# Shaping a minibinder against a response regulator receiver protein

The target is a response regulator receiver protein from Alphaproteobacteria.

Target sequence: MSSDAPDRILIVEDEDNIALALSHVLKREGMEVSRATDGEAGLKAIRDTRPDLVLLDVMLPTMSGYEVCQAVRADRELAGIKILIMTARGNAMEQRKGLALGADGFIAKPFDLSKLLERTRALLAGEAESSNA

Starting binder: PEEEEEREANLRFIRRVLEDIEEELRELERAASSGGGSSEEIKKLEKIYKALWKFYFRLLRERQ

This is the structural model for those sequences.
């Protein structure tokens, strides 16, 4: 049973063209997409708009994606928001760090667009990834 | 090293998205020939396509 309202996705990514590419892919799937350009703007947007899922790059100006994730999980009012961390550094240590900070999932670049969409839909449906590698 | 890893990951990701957009454009153009496509959607997608190609070539120049 699908929702009547589109899922709301926030992309936190400092490179305009990467955000443009991600936004295109997600909008094509019927999602409502917004974007923040750095970690502090991302955290503010999360607090202000309460998205259903955040696609969160680790390497951000001002505040890293890990710091954003930690801040979101420290706030009870935001605890239900799904976080999918994206990074070029997808080794097991980085995955353990992201999951330990409370991310719901982790995806390494480069990623298959179908896998990105599958992970996004799974998290929106309430499935979290384990830290097991 | 971290910047180079990020650039390489971005190059690979953007290449995949560009390939997908090319297929999307072909599908939309076929639909437009049959009267089912939207010229506004094609124009929007072409704008994205151009922007991402410019970015891709900029990243390539920065590698070497």
């Amino acid at each position: 049973m699908s929702s009547d309202a589109p899922d709301r996705i926030l992309i936190v990514e400092d490179e305009d063209n990467i955000a443009l590419a991600l936004s295109h892919v997600l909008k094509r799937e019927g999602m409502e997409v917004s974007r923040a350009t750095d970690g502090e703007a991302g955290l503010k947007a999360i607090r202000d708009t309460r998205p259903d899922l955040v696609l969160l790059d680790v390497m951000l100006p001002t505040m890293s994606g890990y710091e954003v994730c930690q801040a979101v999980r420290a706030d009870r009012e935001l605890a239900g928001i799904k976080i999918l961390i994206m990074t070029a550094r997808g080794n097991a240590m980085e995955q353990r760090k992201g999951l330990a900070l409370g991310a719901d999932g982790f995806i390494a670049k480069p990623f298959d667009l179908s896998k990105l969409l599958e992970r996004t839909r799974a998290l929106l449906a309430g499935e979290a990834e384990s830290s097991n590698a | 090293p971290e910047e180079e890893e990020e650039r390489e990951a971005n190059l690979r990701f953007i290449r995949r998205v560009l390939e997908d957009i090319e297929e999307e454009l072909r599908e939309l153009e076929r639909a437009a020939s049959s009267g089912g496509g939207s010229s506004e959607e094609i124009k929007k997608l072409e704008k994205i396509y151009k922007a991402l190609w410019k970015f891709y070539f900029r990243l390539l120049r920065e590698r070497q």

Every structure and binding outcome here is a computational prediction, and none comes from an assay.

## Helix 2 beside target N17 and A21

Problem: What do N10E, L45V and L52A do to the starting binder?

Solution: Predicted affinity is lower. Binder N10 rests on target I18, L45 grazes target H24, and L52 covers target N17 and A21. The variant cannot be placed reliably, but shortening both leucines may remove useful packing.

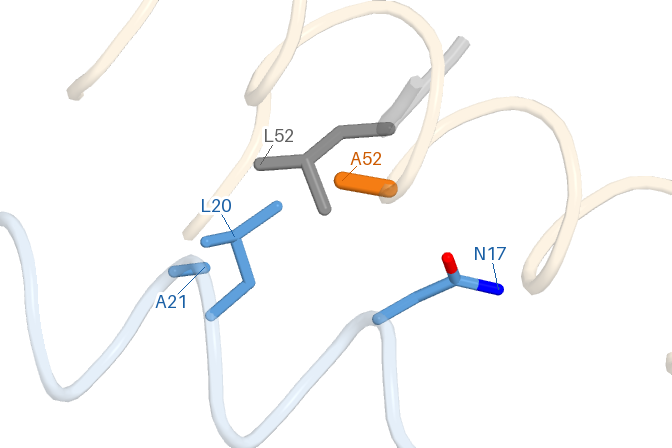
L52A near target N17, L20 and A21, with the old side chain gray, the new one orange and target residues blue. Here and below, any dashes link polar atoms that lie close in one sampled model; the text follows the consensus of the predictions, so the two can differ.

Problem: How about D20N, L52E and R58E?

Solution: The calculation disfavors them and finds no dependable pose. Originally, binder D20 touches target L113, while R58 skims target E15 and N17. A charge replacing L52 beside nonpolar target A21 is one plausible cost.

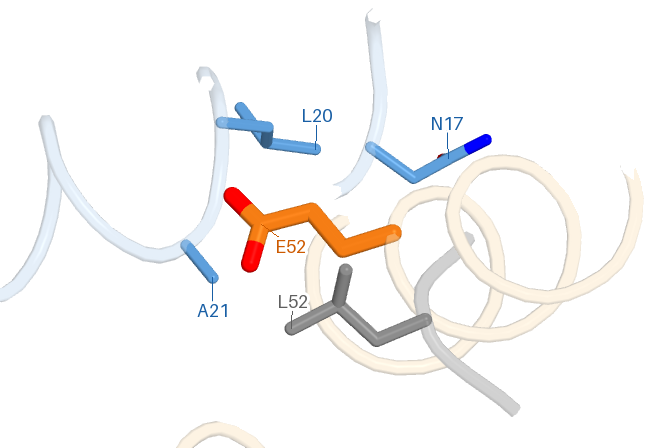
L52E overlaid on the earlier pose, with target N17, L20 and A21.

## Helix 1 along target I18 and the P110 loop

Problem: What follows from R12F, I14H and D20W?

Solution: This step is predicted to be deleterious. The original residues meet target P110, I18 and L113, respectively. Three rings may fit these sites poorly, though the new geometry is too uncertain to tell.

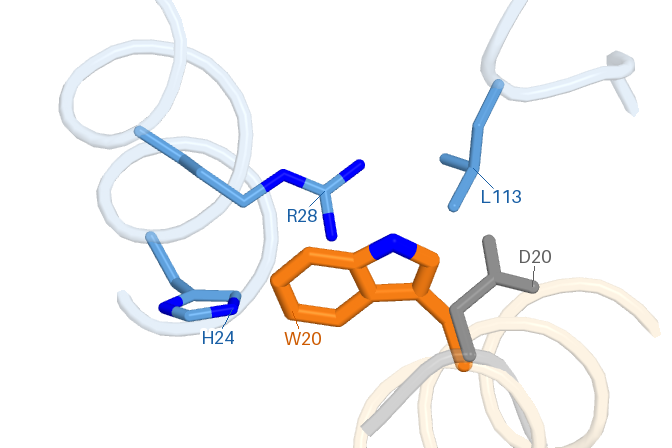
D20W overlaid on the earlier pose, with target H24, R28 and L113.

Problem: Where do F13K, V17A and I48F take us?

Solution: To lower predicted affinity, so the starting design remains the current lead. Binder F13 sits among target I18, A21, L22, F111 and L113, with V17 sharing that patch and I48 against target L20 and H24. No reliable pose emerges, but charged lysine seems ill suited to such oily surroundings.

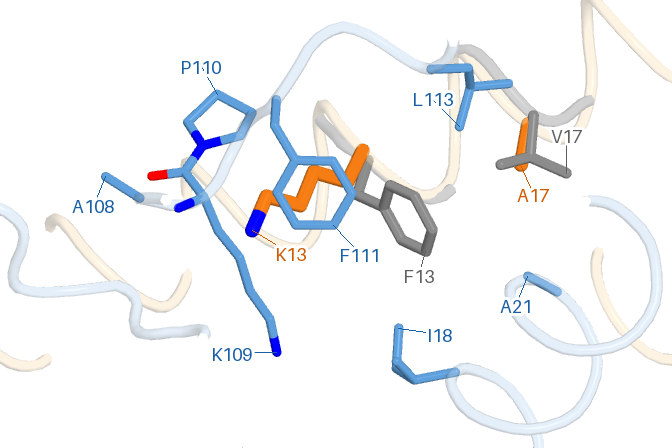
F13K and V17A overlaid on the earlier pose, with target I18, A21, F111 and L113.

Problem: What about F13I, R16Q and Y49H?

Solution: Predicted affinity is much higher, and all three swaps enter the current lead. Binder I13 lies against target K109, P110 and F111. Where R16 only brushes target D112 and L113, Q16 hydrogen bonds to the backbone of target F111 and L113. Position 49 has no lasting contact either way. Binder V17 also gains target V25, while E6 loses its salt bridge to target K109.

A glutamine amide can both donate and accept hydrogen bonds, which suits exposed loop backbone, and the smaller isoleucine may help the helix settle. This step cannot separate their contributions.

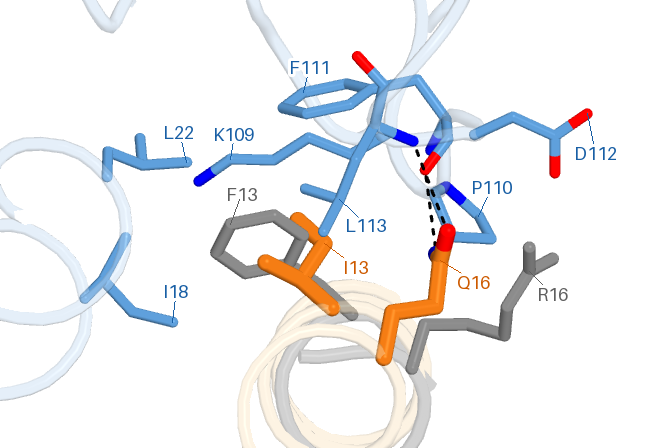
F13I and R16Q with target I18, L22 and K109 through L113.

Problem: How does the design respond to N10K, D20L and E29R?

Solution: The swaps are predicted to be beneficial and are carried forward. Binder K10 keeps the contact with target I18. D20, which by now forms a salt bridge with target R28, becomes a leucine lying against that arginine. Position 29 stays off the interface, and I13 loses target K109. Lysine and arginine both have hydrocarbon stems, so nonpolar packing may account for the gain.

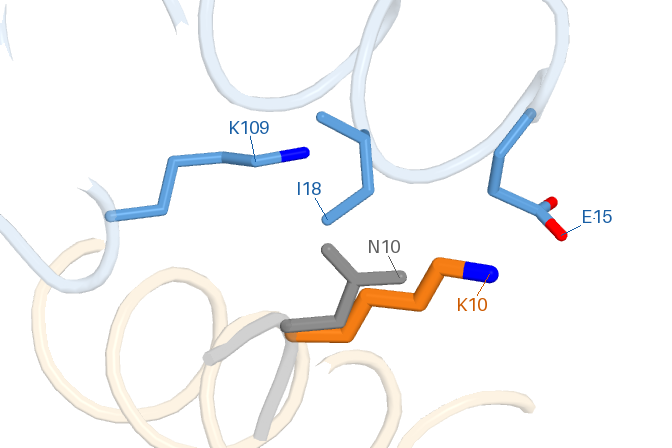
N10K with target E15, I18 and K109.

## The rim and outer surface

Problem: What would you expect from R12A, E27D and E40A?

Solution: They are predicted to be neutral, and the current lead stays. Binder R12 leans on target P110, which alanine scarcely reaches, suggesting that this contact is dispensable. Positions 27 and 40 have no steady target partner before or after.

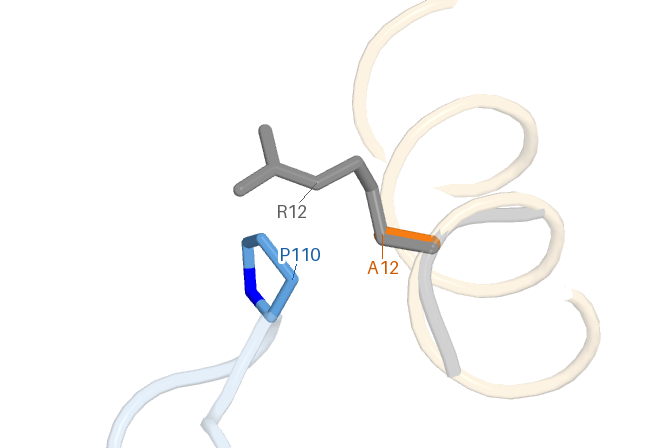
R12A with target P110.

Problem: And from A31S, E46Q and R63L?

Solution: Predicted affinity is about the same, and the swaps are not kept. Neither the old nor the new side chains consistently meet the target, which probably explains the indifference.

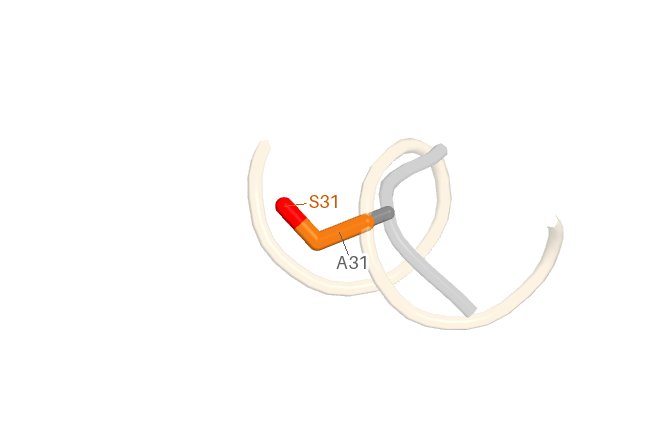
A31S, with no target residue near enough to draw.

## The target surface from E15 to R28

Problem: What happens with I13M, E24Q and L45F?

Solution: The calculation strongly disfavors them. Binder M13 retains the contacts I13 now has with target I18 and F111, and F45 engages target H24 more fully. Q24 preserves E24's hydrogen bond to that histidine but, being uncharged, loses the salt bridge to target R28. Binder R12 also leaves target P110, and Q16 loses its backbone bond to target F111. Either region could carry the cost.

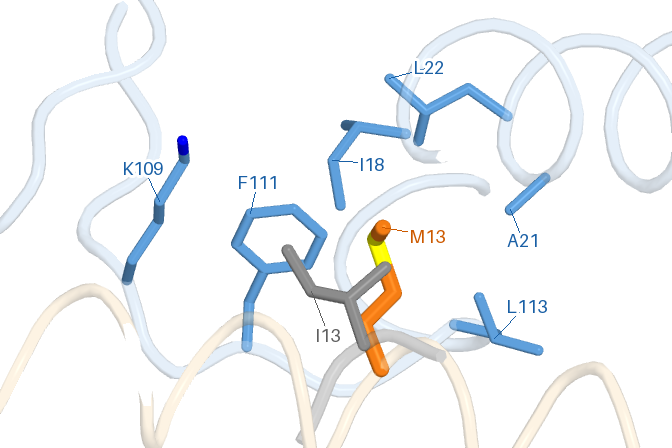
I13M with target I18, A21, L22, K109, F111 and L113.

Problem: How do I14L, L52M and F55Y fare?

Solution: Predicted affinity is far lower. Binder L14 still meets target I18, and M52 trades target N17 for target L20 while keeping A21. Y55 retains F55's packing against target E15 and N17 and adds a hydrogen bond to E15, while binder E2 reaches target R89. These contacts do not explain the drop, and an added hydrogen bond evidently guarantees nothing.

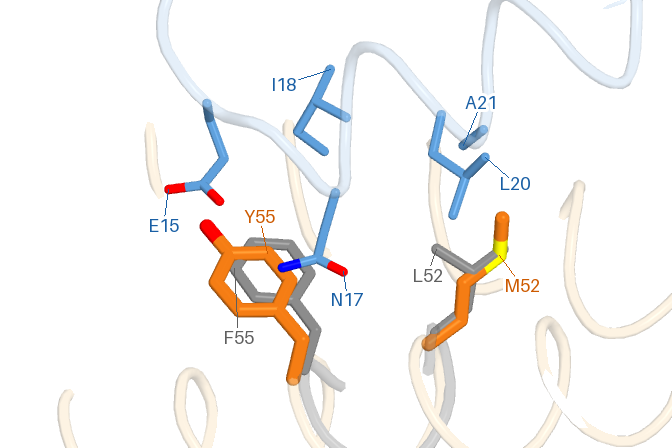
F55Y and L52M with target E15, N17, I18, L20 and A21.

Problem: What is the effect of E24A, I48M and F55L?

Solution: The step is predicted to be highly deleterious, and the variant's placement is uncertain. Alanine cannot reproduce E24's polar bonds to target H24 and R28. The other swaps may disturb I48's fit against target L20 and F55's against target E15 and N17.

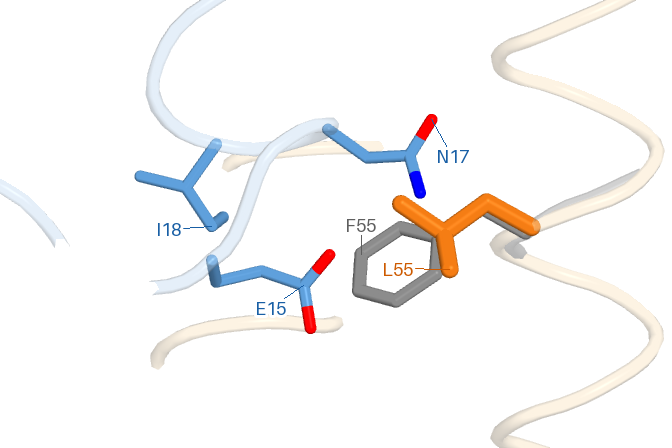
F55L overlaid on the earlier pose, with target E15, N17 and I18.

Problem: What if the swaps are K10L, I48T and F55Q?

Solution: They are heavily disfavored by the calculation, with no trustworthy pose to inspect. Two hydrophobic contacts on binder helix 2 become polar, which may weaken packing along target E15, N17 and L20. The effect of replacing K10 beside target I18 cannot be separated out.

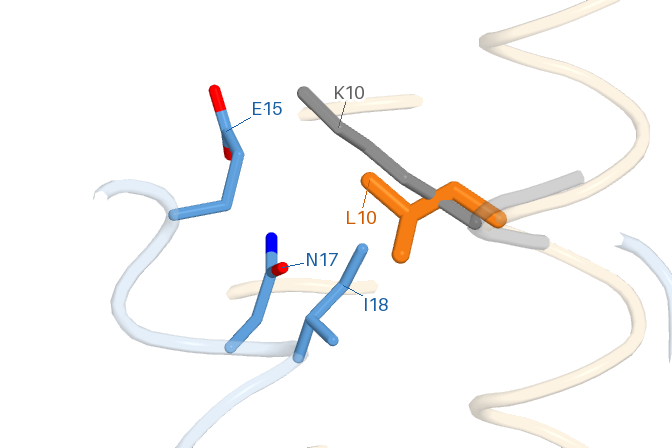
K10L with target E15, N17 and I18.

Problem: How do I14V, E24T and L45I compare with the current lead?

Solution: Predicted affinity falls sharply. Binder V14 hardly reaches target I18, and T24 merely grazes target R28, losing both the salt bridge and the hydrogen bond to target H24. Position 45 remains marginal beside that histidine. Shorter reach at 14 and 24 is a likely cause.

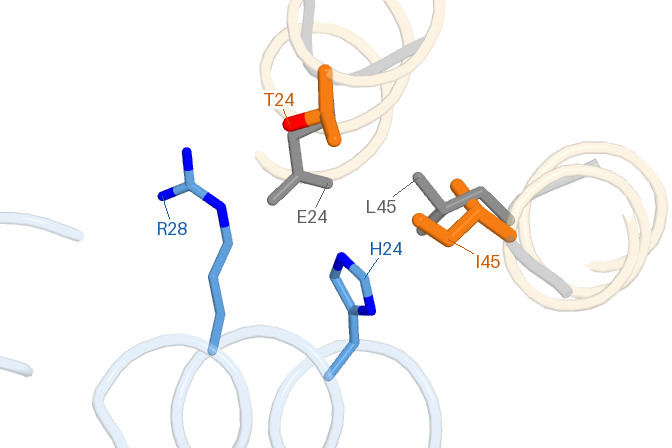
E24T and L45I with target H24 and R28.

Problem: What comes of K10M, E24D and A51G?

Solution: The combination is predicted to be strongly deleterious. Binder M10 still touches target I18, and D24 keeps both polar bonds to target H24 and R28. G51 loses a faint contact with target L20, and Q16 slips off target D112. These small changes explain little, although glycine and aspartate may destabilize the binder's helices.

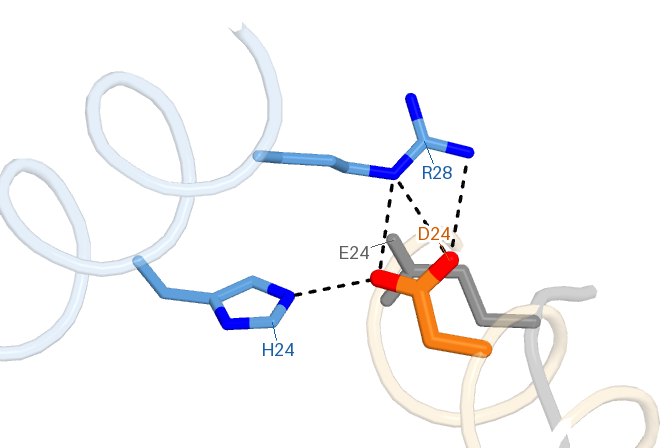
E24D with target H24 and R28.

## Across both binder helices

Problem: What do Q16L, L20F and F55D bring?

Solution: Much lower predicted affinity, with no well-defined complex. Leucine's side chain cannot make Q16's hydrogen bonds to the target loop, and D55 could be repelled by target E15. How binder F20 would sit against target R28 is unknown.

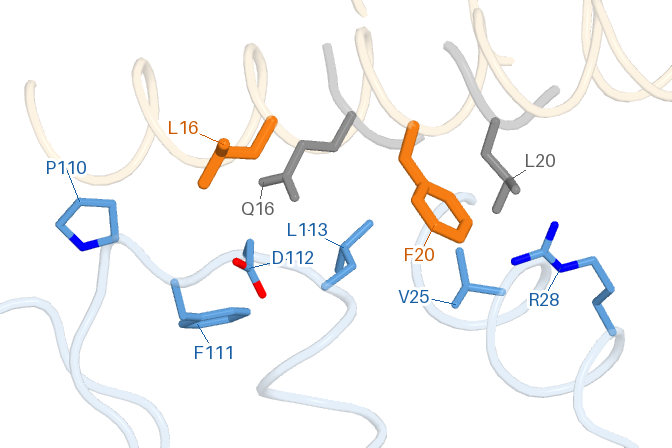
Q16L and L20F with target V25, R28 and P110 through L113.

Problem: How would you judge L20E, E24H and I48Q?

Solution: The calculation disfavors them by a wide margin. Binder E20 and E27 both gain salt bridges to target R28. The new histidine only leans on that arginine, losing E24's polar bonds, and V17 loses target V25. Q48 still meets target L20, now as a polar neighbor. Acids placed nearby apparently do not compensate for these changes.

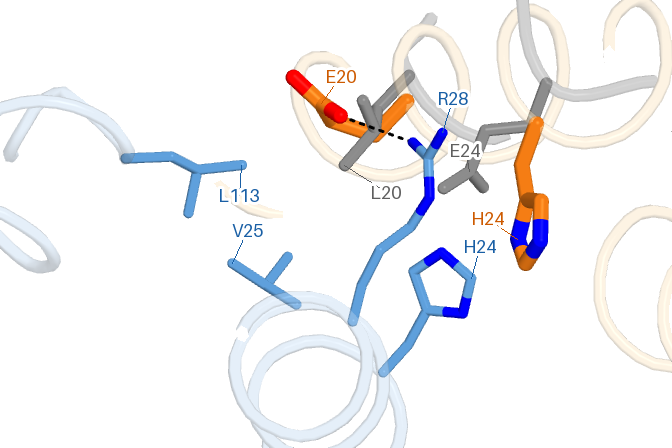
E24H and L20E with target H24, V25, R28 and L113.

Problem: What do you make of E5G, K10L and L52I?

Solution: Predicted affinity is far lower, and the binding arrangement is unresolved. In the current lead, E5 brushes target R89, K10 meets target I18, and L52 fits against target N17 and A21. Glycine may loosen helix 1, and isoleucine, branched nearer the backbone, may fit differently from leucine.

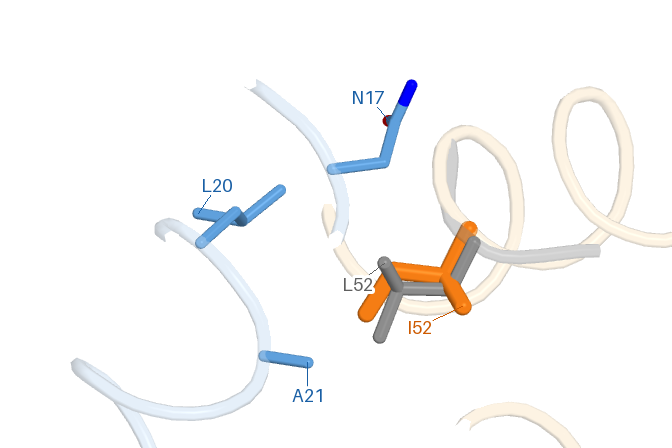
L52I overlaid on the earlier pose, with target N17, L20 and A21.

## The whole interface

The best design carries F13I, R16Q and Y49H together with N10K, D20L and E29R. Its predicted affinity is far above the start's, and its interface is modelled with confidence.

Final sequence: PEEEEEREAKLRIIRQVLELIEEELRELRRAASSGGGSSEEIKKLEKIHKALWKFYFRLLRERQ

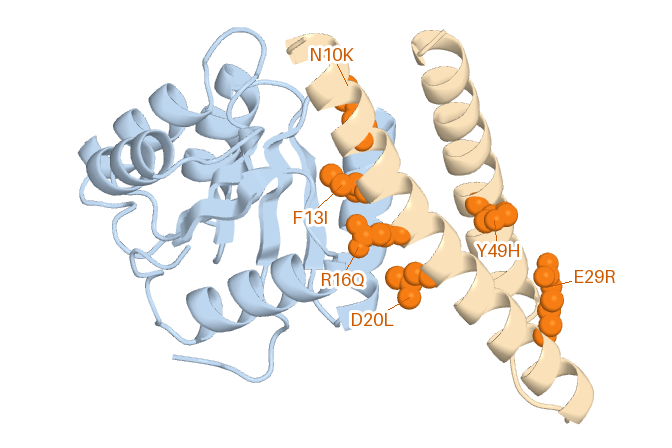
The final complex, with the target pale blue, the binder pale orange and side chains that differ from the start as orange spheres.

Because the swaps come in threes, preferences at single positions are inferences. The predictions favor two polar anchors on binder helix 1: glutamine at 16 for the backbone of target F111 and L113, and glutamate at 24 for target H24 and R28.

Around them, they favor aliphatic packing: K10, I13 and I14 on target I18; V17 on target A21, V25 and L113; and binder L20 on target R28. On helix 2, they favor keeping hydrophobic I48, L52 and F55 along target E15, N17, L20 and A21. Binder R12 and the outer positions tried appear tolerant.

The calculations disfavor combinations that put charge at 13, 52 or 55, make 48 polar, shorten or neutralize E24, or introduce glycine into a helix. Even sets of conservative swaps can be costly, so the predictions favor matching side-chain shape as well as chemistry.